Sequence changes in a minibinder against an Impact N-terminal domain-containing protein

The target is an Impact N-terminal domain-containing protein from the Parcubacteria group.

Target sequence: MNIIKNEKSSQVEAKHSKFLGFAFYVDKSEQVKAILESFEAKYQGAKHIVYAYRFLEGGVLREKFDNDKEPVGSAGQPILYLLQKKEVMNCLIVVVRYFGGTLLGTGGLVRAYTAAAQGTLEENL

Starting binder sequence: QEESLEEVARNYLNQMKEAEEAGDGEAFEYAFMKLFRALENDPNFDFDEDFDWVLDMIDEFLDNQ

Computed backbone of the complex, before any changes:
């Protein structure tokens, strides 16, 4: 089980779209809700705000992802998989996408969202 | 009886593409996880070194096939 050392951010660019990644320490559902609400207010103009989390709350494992209307399986699921595979606990990753004018296919989205998430965990476990 | 790792990987990549075309998120997630589980059973697979090229392979397969 790994806990992030810092609430790190990352940036990835693909086909002129920008993907801004953010990792947060969380151990309560109320923290997740507050962070996500703050992101909707702060990152106006974002095309999508995608997230995934894994944490223990009162000894109960909480896991979730949300694609925020990205194509099925292209965004939140790969991020949750990354958290599971690296055995990261008590972490919320949020990735904010700004559309850059060139469409990405599902494979490109999987790559970009996962790379942004990976950047928040690099040298941080 | 035993499929090669390349054949197993290609099978799950095809399943991901079919799931994408069908809009079936559960099937996509299943195939994605099974691909990595199959690769991780190979003693030569190193998640930290190989994860990025597997993502590149998925990207190329789904977007160029």
């Amino acid at each position: 089980m790994n806990i992030i050392k810092n609430e790190k951010s990352s940036q990835v660019e693909a086909k002129h779209s920008k993907f801004l990644g953010f990792a947060f320490y969380v151990d309560k559902s109320e923290q997740v809700k507050a962070i996500l609400e703050s992101f909707e207010a702060k990152y106006q103009g974002a095309k999508h705000i995608v997230y995934a989390y894994r944490f223990l709350e009162g000894g109960v494992l909480r896991e979730k992802f949300d694609n925020d209307k990205e194509p099925v399986g292209s965004a939140g699921q790969p991020i949750l998989y990354l958290l599971q595979k690296k055995e990261v606990m008590n972490c919320l990753i949020v990735v904010v996408r700004y559309f850059g004018g060139t469409l990405l296919g599902t494979g490109g989205l999987v790559r970009a969202y996962t790379a942004a998430a990976q950047g928040t965990l690099e040298e941080n476990l | 009886q035993e499929e090669s790792l390349e054949e197993v990987a290609r099978n799950y990549l095809n399943q991901m593409k079919e799931a994408e075309e069908a809009g079936d998120g559960e099937a996509f997630e299943y195939a994605f996880m099974k691909l990595f589980r199959a690769l991780e059973n190979d003693p030569n697979f190193d998640f930290d070194e190989d994860f990025d090229w597997v993502l590149d392979m998925i990207d190329e397969f789904l977007d160029n096939q």

All structures and changes in binding described here are computed predictions, and none is measured.

The first design makes the changes A9→T and N11→K in binder helix 1. The starting binder has no reliable placement on the target, so its contacts are unknown. Under these changes, the predicted interface becomes neither clearly stronger nor weaker. Placement remains uncertain with the added hydroxyl and positive charge, and the starting sequence stays the best design so far.

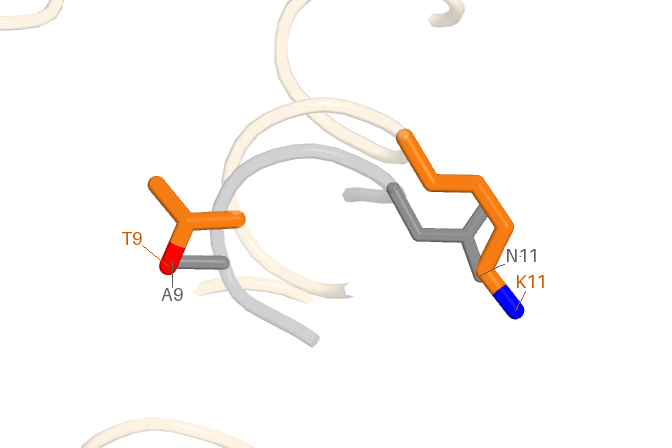
A9→T and N11→K, with no target residue near enough to draw; close-ups show old side chains in gray, new ones in orange and target residues in blue. Dashes in these pictures mark polar contacts in a single prediction; the text goes by what most predictions agree on, which may be fewer bonds.

Consider next F47→Y and D52→Q, which add a hydroxyl and remove a charge in binder helix 3. They are predicted to hurt binding. No dependable contacts are available to explain why.

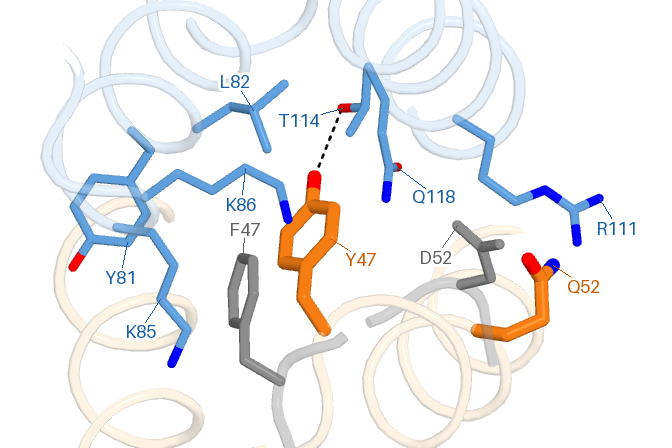
F47→Y and D52→Q, with target residues including Y81, K85 and Q118.

Under E20→Q and D63→Q, which turn acids in binder helices 1 and 3 into amides, predicted affinity goes down. One or both charges may be useful, but the placement is too uncertain to say how.

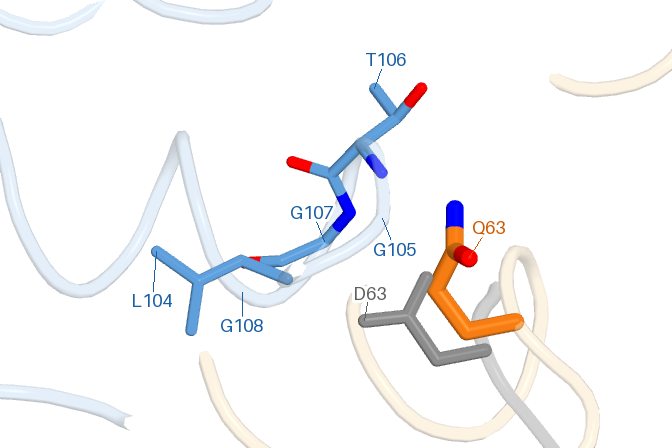
D63→Q, with target residues L104 to G108.

Under E29→S and F36→Y in helix 2, together with L55→Q in helix 3, the modelled interface becomes weaker. Losing a hydrophobic leucine could contribute, although the three effects cannot be separated.

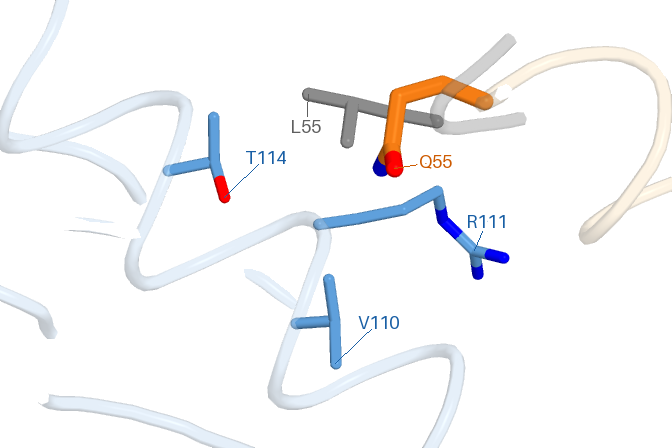
L55→Q, with target V110, R111 and T114.

The next design, D56→Y with D63→L, exchanges two acids in helix 3 for larger, more hydrophobic residues. It is expected to hurt binding. The binder again lacks a settled position, leaving the cause open.

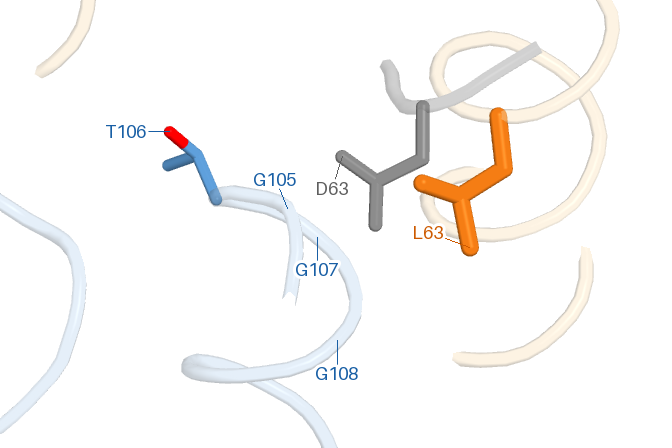
D63→L, with target residues G105 to G108.

Under F32→Y, D52→N and D59→A, also made on the starting sequence, computed affinity goes up. The binder now takes a defined position: Y32 lies against target P78 and Y81, N52 hydrogen-bonds to target Q118, and A59 rests on target G107. An aromatic ring suits proline and tyrosine neighbors, and alanine probably fits the exposed backbone at a glycine better than a charged aspartate does. No single change can be credited, and all three are carried forward.

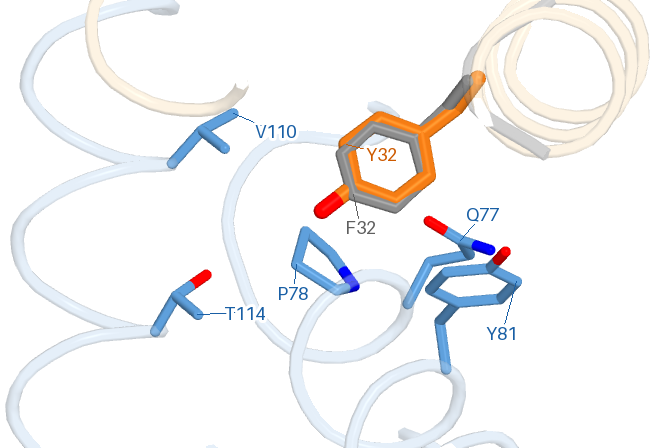
F32→Y, with target residues including P78 and Y81.

The following design adds E20→L, F51→L and L62→N. In the best design so far, E20 hydrogen-bonds to target T106, F51 sits against target L82, T114 and Q118, and L62 covers target G107. With these changes, the predicted interface becomes far weaker. The defined position is lost, plausibly because a hydrogen bond, a broad ring and a hydrophobic contact are all removed at once.

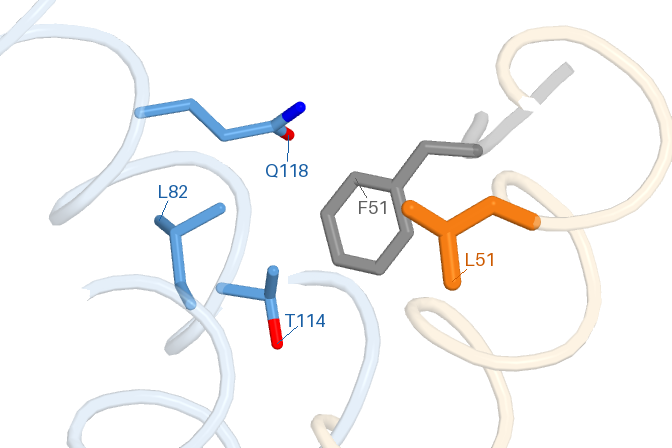
F51→L, overlaid on the earlier design's pose, with target L82, T114 and Q118.

Take next E20→Q and E29→N, which neutralize the binder acids touching target T106 and Q77, respectively. The pair is predicted to hurt binding, and no reliable placement remains. Glutamine can still form hydrogen bonds, so position 20 may need the stronger acceptance of a carboxylate, though position 29 could also be responsible.

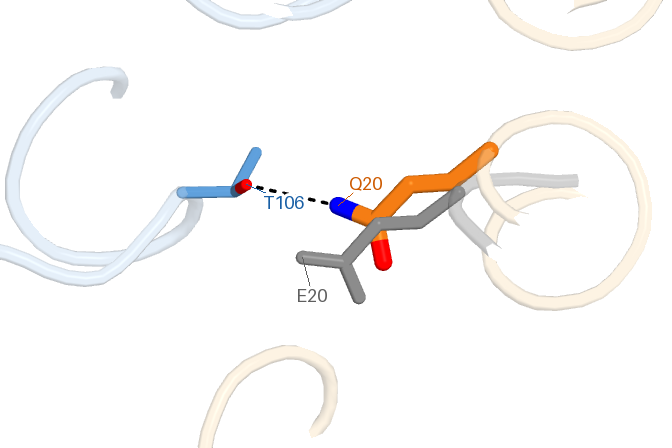
E20→Q, with target T106.

E20→Y and D48→E alter the hydrogen-bond partner of target T106 and the salt-bridge partner of target K86. Under these changes, predicted affinity goes down sharply. New contacts cannot be assigned. Tyrosine may be too bulky beside target T106, or the longer acid at binder position 48 may be poorly placed.

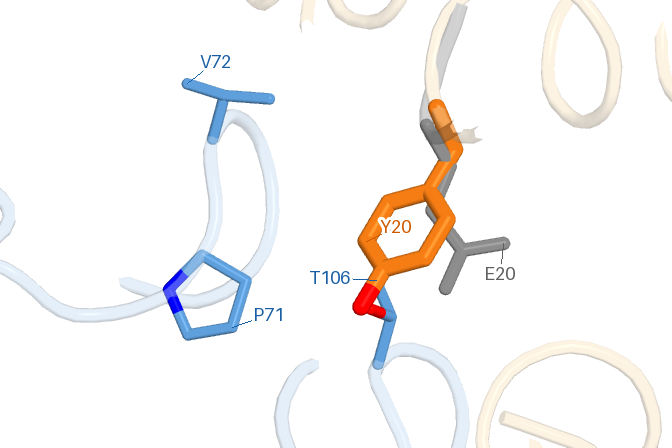
E20→Y, overlaid on the earlier design's pose, with target P71, V72 and T106.

Another design combines L55→H and D63→N. Binder L55 touches target T114, while D63 hydrogen-bonds to the backbone of target T106, G107 and G108. With this pair, the computed interface becomes weaker, and the placement is uncertain. Those three target residues begin a helix, where free backbone NH groups generally favor an acid over an amide. Histidine may also be too polar to substitute for the leucine.

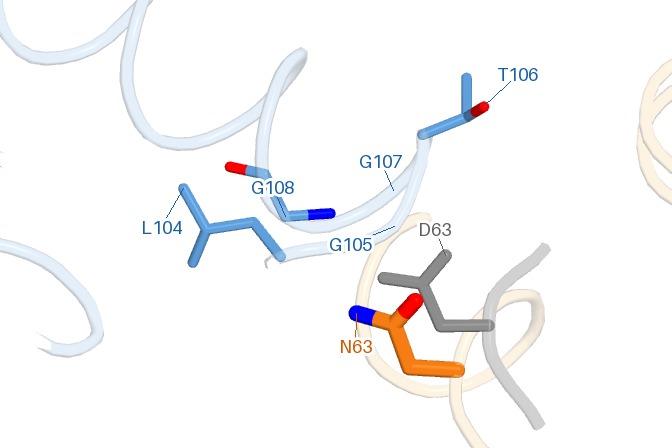
D63→N, with target residues L104 to G108.

Now consider E20→Q and Y32→R, at the binder residues that meet target T106 and the target P78 and Y81 rings. They are expected to hurt binding. The binder has no dependable position, perhaps because flexible, charged arginine replaces ring packing poorly, although the acid at position 20 is missing too.

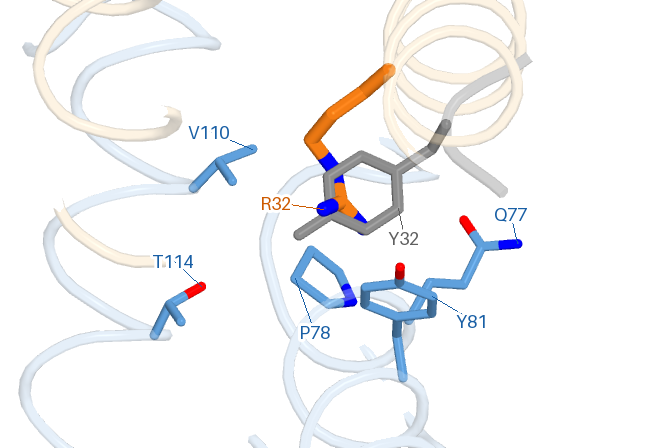
Y32→R, with target residues including Q77, P78 and Y81.

E20→D shortens the acid facing target T106, and E29→F replaces the acid touching target Q77. Under these changes, modelled affinity goes up. D20 keeps the hydrogen bond, and F29 spreads across target G73, Q77, P78 and Y81. Binder F28 and Y32 gain contact with target V110, while Y32 leaves target P78. Broader packing with a preserved carboxylate is a likely explanation, and both changes are kept.

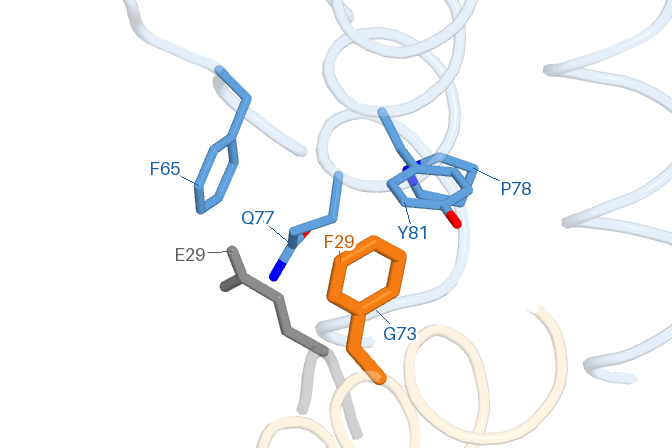
E29→F, with target F65, G73, Q77, P78 and Y81.

F29→Q replaces that ring on target G73, Q77, P78 and Y81, and I58→M alters a residue with no steady target contact. Under this pair, the predicted interface becomes stronger. Q29 lies along target V72, G73 and Q77, and M58 reaches target V110. Binder Y32 moves from target V110 to Q77 and P78, and binder E40 gains a hydrogen bond to target Y81. Meanwhile, binder M33 leaves target Y81, and binder D48 loses its salt bridge to target K86. The longer, flexible methionine may supply hydrophobic packing that isoleucine cannot, though its effect is not isolated. Both changes are carried forward.

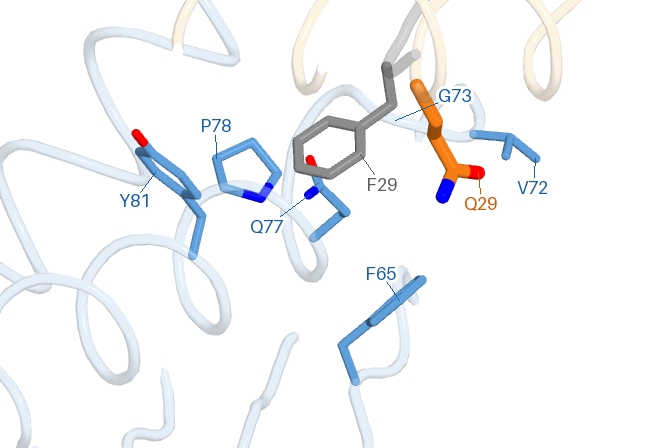
F29→Q, with target residues including V72, G73 and Q77.

Turn next to Q1→N, at the binder's N terminus, and A31→G, in helix 2. Neither original residue steadily touches the target. The changes are predicted to help binding. Neither new residue makes steady contact either, but a backbone hydrogen bond appears between binder Q29 and target Q77. A small adjustment of helix 2 is possible, although the contacts do not establish a cause. Both changes are kept.

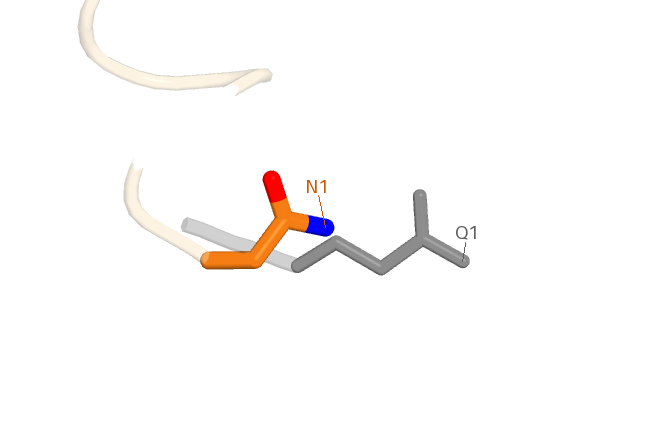
Q1→N, with no target residue near enough to draw.

The next design makes Y30→A, M33→S and F51→H. Binder Y30 has no steady target contact, M33 grazes target Q77, and F51 now rests on target Y81 and T114. Under these changes, expected affinity goes down. S33 hydrogen-bonds to target Q77, and binder F47 and N52 gain contact with target L82 and R111, but H51 only brushes its target neighbors. Lost phenylalanine packing may outweigh those gains.

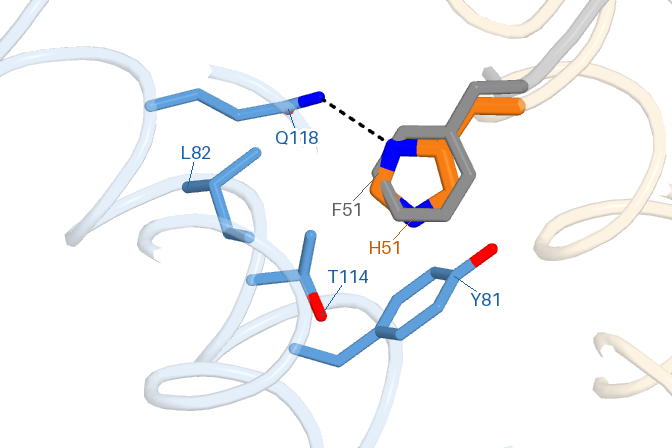
F51→H, with target Y81, L82, T114 and Q118.

M33→S and L62→V alter the light contact with target Q77 and the packing against target G107. With this pair, the modelled interface becomes far weaker, and the binder loses its defined position. Valine is shorter than leucine and less favorable in a helix, so it may fail to cover the glycine. The milder loss in the previous design, which shares M33→S, points toward position 62 without proving it.

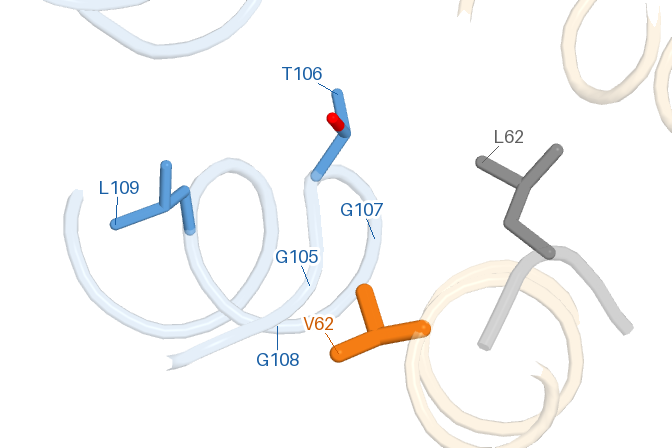
L62→V, overlaid on the earlier design's pose, with target residues G105 to L109.

The best design overall carries Q1→N, E20→D, E29→Q, A31→G, F32→Y, D52→N, I58→M and D59→A relative to the start. It is predicted to bind far better, with a confidently modelled interface.

Final binder sequence: NEESLEEVARNYLNQMKEADEAGDGEAFQYGYMKLFRALENDPNFDFDEDFNWVLDMMAEFLDNQ

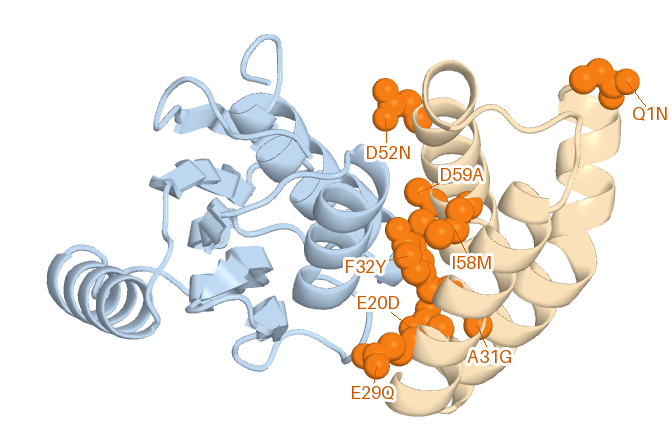
The final complex, with the target in pale blue, the binder in pale orange and side chains that differ from the start as orange spheres.

The predictions favor acids around the start of the target helix at T106 to G108: binder D20 hydrogen-bonds to T106, and binder D63 engages the exposed backbone. They also favor close nonpolar packing along that helix, with binder A59 and L62 on target G107, F28 and M58 on target V110, and L55 on target R111 and T114.

Around target Y81, the favored surface is aromatic, formed by binder Y32, F36, F47 and F51. Polar partners complete the interface: binder Q29 and N52 meet target Q77 and Q118, while binder E40 and D56 form salt bridges with target K85 and R111.

The predictions disfavor designs that remove the acid at binder position 20 or 63, replace the aromatic residue at 32 with arginine or at 51 with leucine or histidine, make 55 polar, or shorten or polarize the leucine at 62. Because every design combines changes, these preferences for individual positions remain inferences.